# Fitting a nanobody to a MOSC domain-containing protein

A loop glutamate, with tyrosine, lysine and leucine from the nanobody gathered around it, was the most distinctive residue of this site on a MOSC domain-containing protein from Intrasporangiaceae. All structures and binding outcomes here were computed, not measured.

Target: MNATVSSLYIYPDSDSPGQELDSVDVTPSGPEGNRSKKHAVHLVSVDDYVATHPKANIVLDMDASVLARLVGEVVRLGDCTLRVTQSPSQCAGVYAEVVTPGSIAVDDELQVATA

Starting nanobody: EVQLVESGGGLVQPGGSLRLSCAASGFYIILYYMSWVRQAPGKGLEWIGEISKLGDTNYNPSLKSLVTISRDNSKNTLYLQMNSLRAEDTATYYCTASSRRSPGDFDAYKYWGQGTTVTVSS

Predicted starting complex, target first:
């Protein structure tokens, strides 16, 4: 799959506009510097990001429908492995939990782990 | 197809002002670091400044008081306002895009426009 990371963000608190990063270390609880959240990582497609500006961590250059079909899959971005867990009920994108901590950078390619 | 198309260049008198535009297609400028770069005749490239994905600007210190970069994300268009123009500002002005922060790192620029020429005649 040739989808890539377009942008990376952390939101240190709910009242700030967030911080844009070229790379981020992802810990077991999510991107370093992000506020504590029930869902460790939030991923979104470029089109959904532009349309609704959700407070997502990772913007991916892929179709939103393709991203939504990754629910239940394990994906790798850079050194980090994520399990895509669900689509949010109230915002765009998908949530993920951290399987293998590691760094993610802009332009990293998304790899889907296949059985 | 990705395109960057600069416009608004031309002949201007010393002390005048000029606003350049750069219309982008094939990508969303809000997801890129957009920059202005210029090249005077017979000279190398000179970085003017950038606007980040979140809208923060950063300028070449020698030009900071003379230029303002802005954008209109709904029109997918980047702008350069230049004031108090001098003969040394005569150059071809380019609009550029990078996926990462890259002040003056011209090899990292992913997309380039064809340029628009500004002539400041005394």
């Amino acid at each position: 799959m040739n989808a890539t990371v377009s942008s990376l963000y952390i939101y240190p608190d709910s009242d700030s506009p967030g911080q844009e990063l070229d790379s981020v270390d992802v810990t077991p609880s999510g991107p370093e510097g992000n506020r504590s959240k029930k869902h460790a990582v939030h991923l979104v497609s470029v089109d959904d990001y532009v349309a609704t500006h959700p407070k997502a961590n990772i913007v991916l250059d892929m179709d939103a429908s393709v991203l939504a079909r990754l629910v239940g899959e394990v994906v790798r971005l850079g050194d980090c492995t994520l399990r895509v867990t669900q689509s949010p009920s109230q915002c765009a994108g998908v949530y993920a939990e951290v399987v293998t901590p590691g760094s993610i950078a802009v332009d990293d390619e998304l790899q889907v782990a296949t059985a | 197809e990705v395109q960057l198309v600069e416009s608004g260049g031309g002949l201007v008198q010393p002390g005048g002002s000029l606003r350049l535009s750069c219309a982008a297609s094939g990508f969303y400028i809000i997801l890129y670091y957009m920059s202005w770069v210029r090249q005077a005749p017979g000279k190398g490239l000179e970085w003017i400044g950038e606007i980040s994905k979140l809208g923060d600007t950063n300028y070449n210190p020698s030009l900071k008081s003379l230029v303002t970069i802005s954008r209109d994300n709904s029109k997918n268009t980047l702008y350069l306002q230049m004031n108090s123009l001098r003969a040394e500002d005569t150059a071809t002005y380019y609009c550029t895009a990078s996926s990462r922060r890259s002040p003056g790192d011209f090899d990292a620029y992913k997309y380039w426009g064809q340029g628009t020429t500004v002539t400041v005649s005394s």

Numbering runs sequentially along each chain, without an antibody scheme. The glutamate was target Glu20. The binder also met a helical patch (target Val46, Asp47, Tyr49, Val50) through CDR1, and target loop residues Asp22, Val106 and Asp107 through CDR3. Each step was made from and compared with the reference, the best design so far.

## 1. Tyr28→Leu, Leu31→Ile, Arg100→Gly

In silico, these substitutions sharply lowered affinity and were dropped. Binder Tyr28 and Leu31 had covered the helical patch, while Arg100 formed a salt bridge with target Asp107. The variant had no reliable pose, so its contacts were unknown, and this step could not apportion the blame.

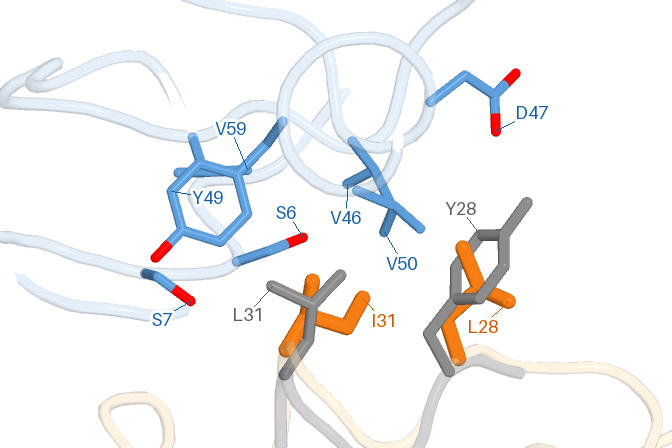
Leu31→Ile and Tyr28→Leu, with old side chains gray, new ones orange, and target residues including Val46, Asp47 and Val50 blue. Dashes in these pictures mark polar contacts in a single prediction; the description keeps to bonds found in a majority of the models.

## 2. Arg101→Ser

This variant was predicted to bind far more weakly than the reference and was discarded. Arg101 in CDR3 had only grazed target Asp22, so direct contacts did not explain why the pose became uncertain. Losing a positive charge near an acidic surface may have mattered.

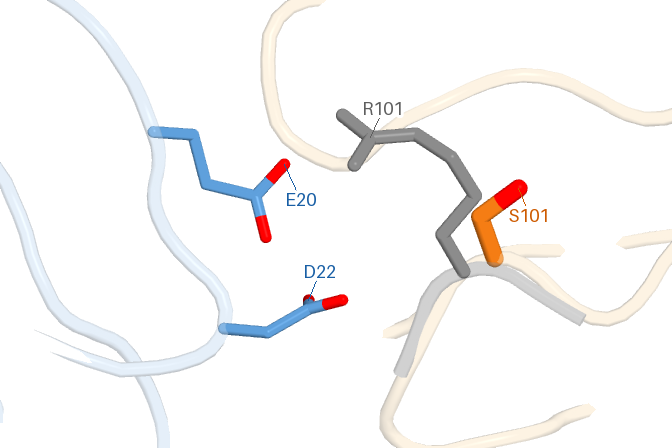
Arg101→Ser beside target Glu20 and Asp22.

## 3. Leu31→Tyr

With Leu31→Tyr in place, the modelled binder fell far short of the reference, which stood. This CDR1 leucine had rested against target Val46 and Tyr49. Tyrosine gave no dependable pose, perhaps because its longer, rigid ring fitted the hydrophobic patch poorly.

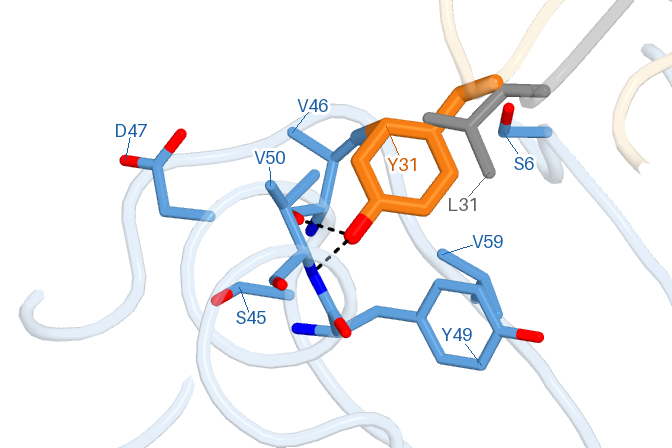
Leu31→Tyr among target Val46, Tyr49 and Val59.

## 4. Tyr28→Lys, Lys53→Arg, Ser99→Arg

Computed affinity dropped steeply, and none of these was kept. Binder Tyr28, Lys53 and Ser99 had hydrogen-bonded to target Asp47, the Ser6 backbone and Asp107, respectively. No credible pose emerged, suggesting that extra positive charge could not replace well-placed hydrogen bonds, even on an acidic site.

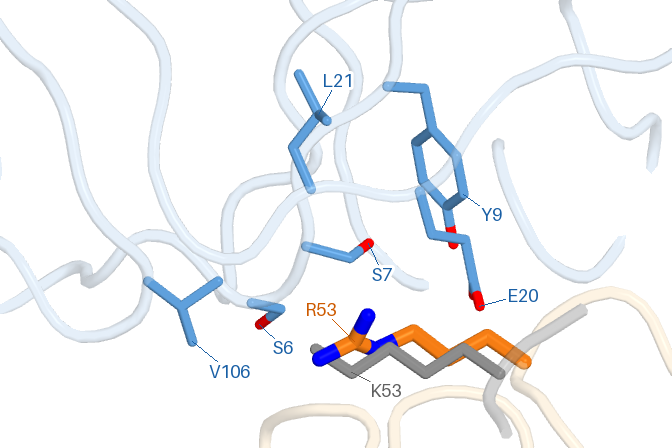
Lys53→Arg near target Ser6, Ser7 and Glu20.

## 5. Lys53→Arg

Tested alone, Lys53→Arg was predicted to weaken binding greatly, so lysine stayed. From CDR2, it had linked the target's Ser6 backbone with a salt bridge to Glu20. Arginine preserved the charge but left the pose unresolved, possibly because its broad guanidinium group could not fit where the compact amine had.

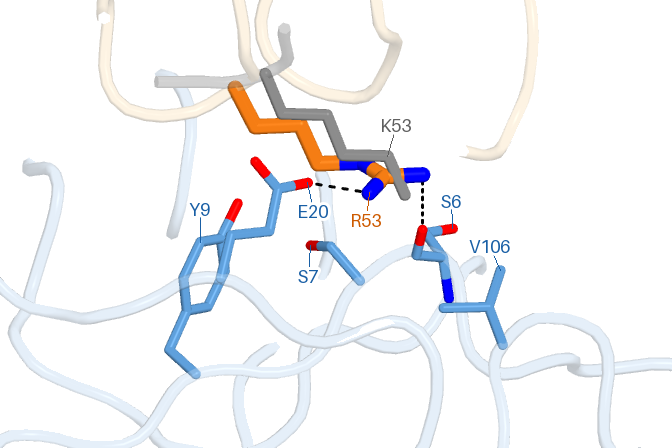
Lys53→Arg with target Ser6, Tyr9 and Glu20.

## 6. Arg100→Gly

With only Arg100→Gly, the binder badly underperformed the reference in prediction and was set aside. Arginine had lain against target Asp22 and Val106, hydrogen-bonded to the Val106 backbone and paired with Asp107. Glycine removed that side chain and probably loosened CDR3, and no convincing pose remained.

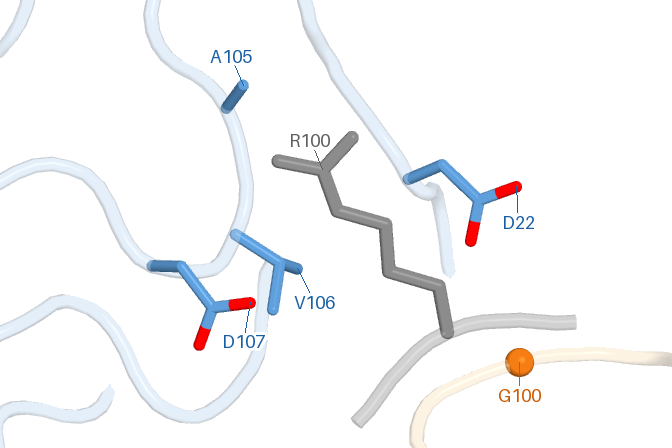
Arg100→Gly beside target Asp22, Val106 and Asp107.

## 7. Leu54→Phe

In silico, Leu54→Phe cut affinity heavily and was rejected. Leucine in CDR2 had nestled against target Tyr9, Gln19 and Glu20. Phenylalanine is also hydrophobic, yet the binder could not be placed reliably, which suggested that shape mattered here.

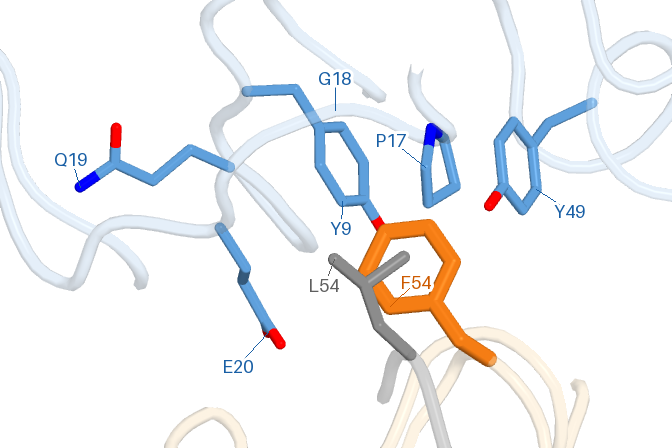
Leu54→Phe among target Tyr9, Gln19 and Glu20.

## 8. Leu31→Ile, Tyr33→His, Ser99→Asp

This combination was expected to bind far more weakly, leaving the reference unchanged. Binder Tyr33 had hydrogen-bonded to target Glu20, and binder Ser99 to target Asp107. The new aspartate may have repelled Asp107, while histidine shortened the reach toward Glu20 and isoleucine moved a branch beside the helical patch. Without a trustworthy pose, these remained guesses.

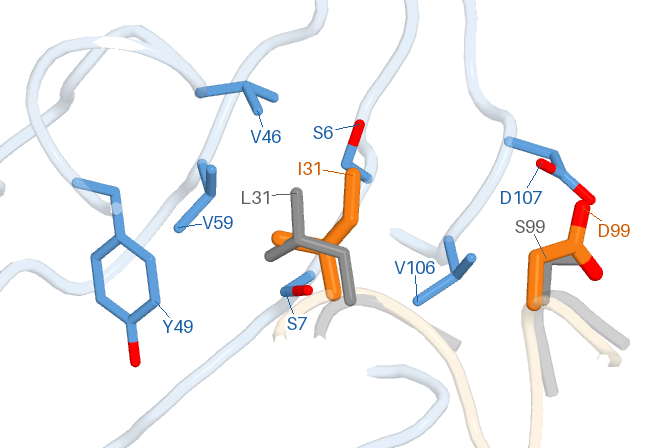
Leu31→Ile and Ser99→Asp with target Val46, Tyr49 and Asp107.

## 9. Leu31→Trp

Carrying Leu31→Trp, the modelled binder trailed the reference by a wide margin and was dropped. No settled pose replaced leucine's fit against target Val46 and Tyr49. As with tyrosine, the likely problem was too little room for an aromatic ring.

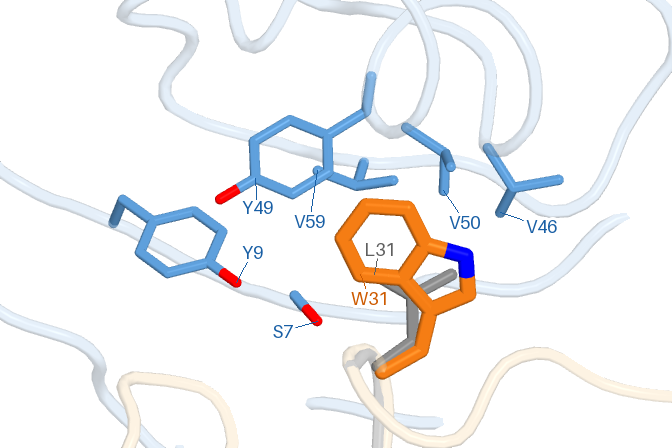
Leu31→Trp laid onto the earlier design's pose, near target Val46, Tyr49 and Val59.

## 10. Tyr33→Val, Leu54→Pro, Arg100→Lys

Predicted affinity fell sharply, and the reference stood. Valine lacked the hydroxyl that binder Tyr33 had offered target Glu20, proline constrained the CDR2 backbone, and lysine lacked arginine's reach toward target Val106 and Asp107. Any of these could have left the pose so uncertain.

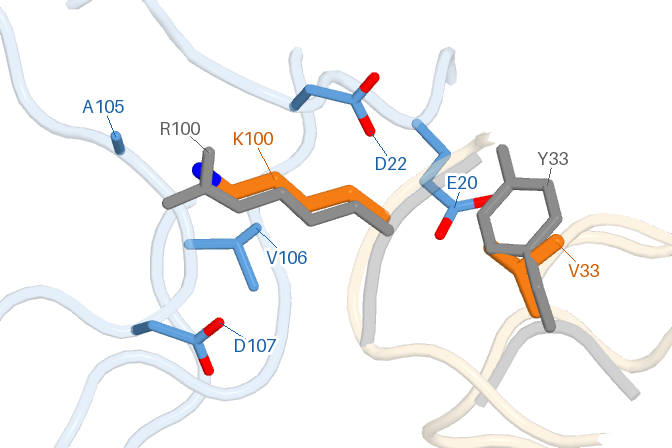
Arg100→Lys and Tyr33→Val with target Glu20, Asp22 and Asp107.

## 11. Tyr28→Leu

Evaluated alone, Tyr28→Leu gave much weaker predicted binding and was not kept. Tyrosine had both leaned on target Val50 and hydrogen-bonded to Asp47. Leucine could offer only the hydrophobic part, a plausible reason why no clear pose emerged.

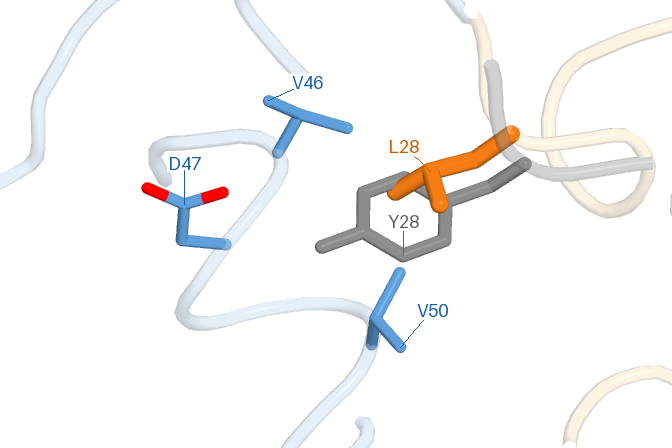
Tyr28→Leu beside target Val46, Asp47 and Val50.

## 12. Ile30→Glu, Ser99→Thr, Ala108→Gly

With these in place, the binder far outperformed the reference in prediction and replaced it. Ile30 in CDR1 had merely brushed target Val50 and His53. Glutamate packed against both and hydrogen-bonded to His53, its methylene stem and polar tip apparently suiting that mixed surface.

In CDR3, Thr99 kept the hydrogen bond to target Asp107 and added packing, while position 108 made no lasting target contact before or after. Elsewhere, binder Tyr28 gained packing against target Asp47, and binder Lys53 lost its salt bridge to target Glu20. The contacts made Glu30 a plausible contributor, but it was not isolated.

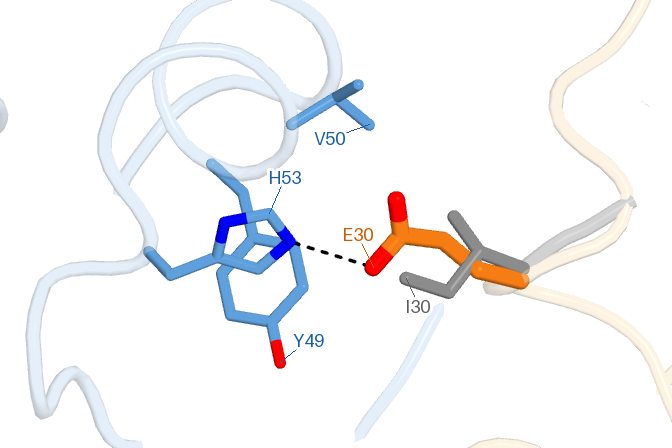
Ile30→Glu beside target Tyr49, Val50 and His53.

## 13. Arg100→Tyr

In silico, Arg100→Tyr lowered affinity relative to the new reference, so arginine stayed. Tyrosine still lay against target Asp22 but lost the Val106 packing, the backbone hydrogen bond and the Asp107 salt bridge. Bulk seemingly covered only part of arginine's role.

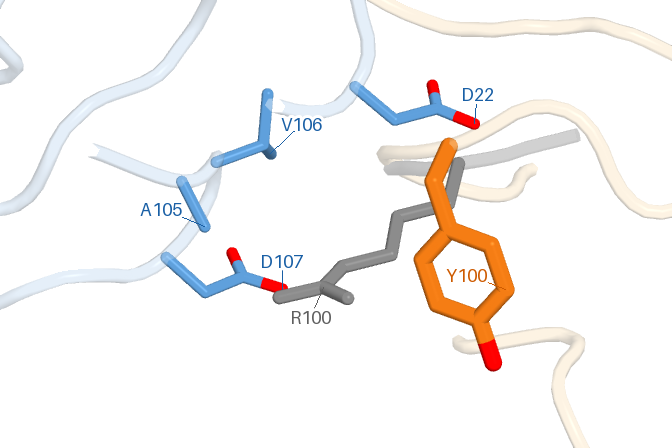
Arg100→Tyr with target Asp22, Val106 and Asp107.

## 14. Leu54→Lys, Arg100→Gln, Arg101→Tyr

This binder was predicted to bind far more weakly than the reference and was discarded. Its Lys54 hydrogen-bonded to the target's Gly18 backbone and still touched Glu20, but gave up Tyr9 and Gln19. Binder Gln100 retained only packing against target Asp22. Binder Arg101 had formed a salt bridge with target Glu20 in the reference, whereas tyrosine just skimmed Asp22. The new hydrogen bond apparently could not offset the lost packing and charge pairing.

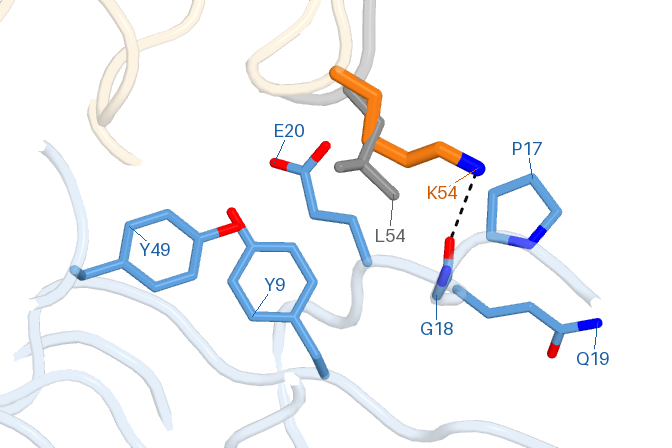
Leu54→Lys among target Tyr9, Gly18, Gln19 and Glu20.

## 15. Thr99→Ser

With serine restored, the modelled binder outperformed the reference and took its place. Ser99 kept the hydrogen bond to target Asp107 and shed threonine's packing, so the contacts did not explain the gain. The reversal implied that the advance in step 12 came from Ile30→Glu, Ala108→Gly or both.

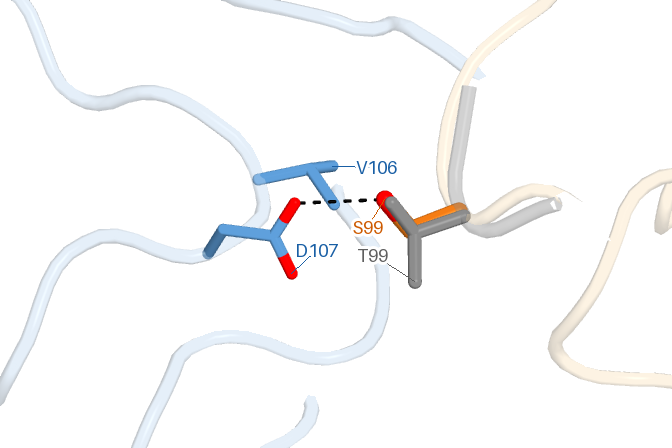
Thr99→Ser beside target Val106 and Asp107.

## 16. Tyr28→Ile, Leu54→Asn, Arg101→His

Computed affinity fell steeply, and these substitutions were rejected. Binder Ile28 still touched target Val46 and Val50 but lost Asp47. Binder Asn54 added a hydrogen bond to target Glu20 while losing Tyr9 and Gln19. Binder His101 kept a backbone hydrogen bond to target Asp22 but not the Glu20 salt bridge, and binder Glu30 stopped packing against target Val50. With losses in every CDR, no single cause stood out.

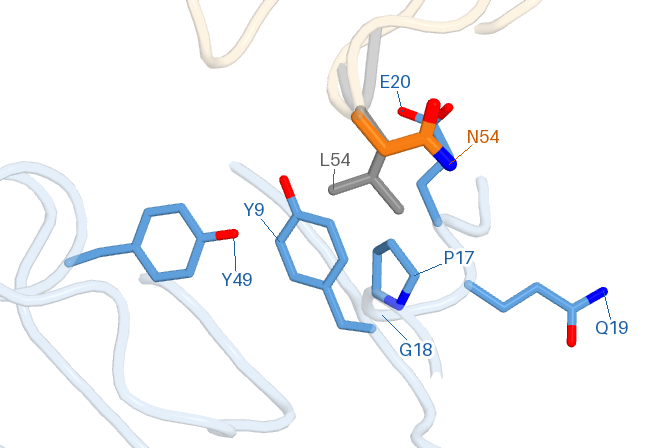
Leu54→Asn among target Tyr9, Gln19 and Glu20.

## What this target wants

The best design came from step 15. It carried Ile30→Glu and Ala108→Gly, had a confidently modelled interface, and was predicted to bind far better than the start.

Final nanobody: EVQLVESGGGLVQPGGSLRLSCAASGFYIELYYMSWVRQAPGKGLEWIGEISKLGDTNYNPSLKSLVTISRDNSKNTLYLQMNSLRAEDTATYYCTASSRRSPGDFDGYKYWGQGTTVTVSS

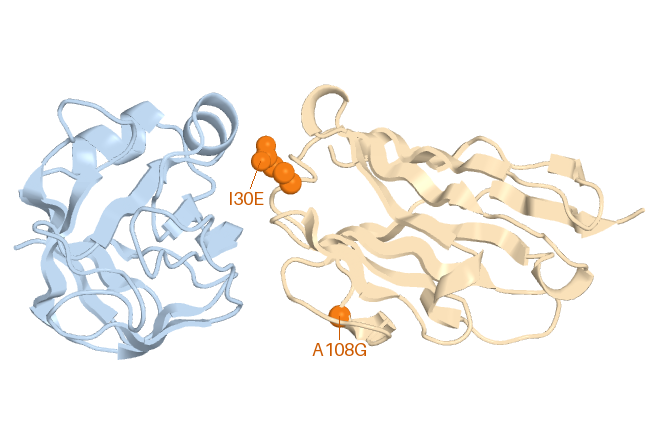
The final complex, with the target pale blue, the binder pale orange and side chains that differ from the start as orange spheres.

At the helical patch, the predictions favored packing combined with polar tips: binder Tyr28 reaching target Asp47, and binder Glu30 reaching target His53, though Glu30 was only tested alongside Gly108. Binder position 31 preferred leucine to aromatics against target Val46, Tyr49 and Val59.

Around target Glu20, the favored binder kept Tyr33 for packing, Ser52 and Lys53 for hydrogen bonds, Arg101 for a salt bridge, and aliphatic Leu54 extending to target Tyr9 and Gln19. Binder Asp56 left a like charge near Glu20, an untested possible liability. In CDR3, the predictions preferred small Ser99 at target Asp107, and Arg100 across target Asp22 and Val106, although its Asp107 salt bridge was absent from the final model.

The predictions argued against aromatics at binder positions 31 and 54, replacing either CDR3 arginine, and trading Tyr28 for an aliphatic residue. Even Lys53→Arg fared badly, suggesting that this acidic site needed the shape of a side chain to fit as well as its charge.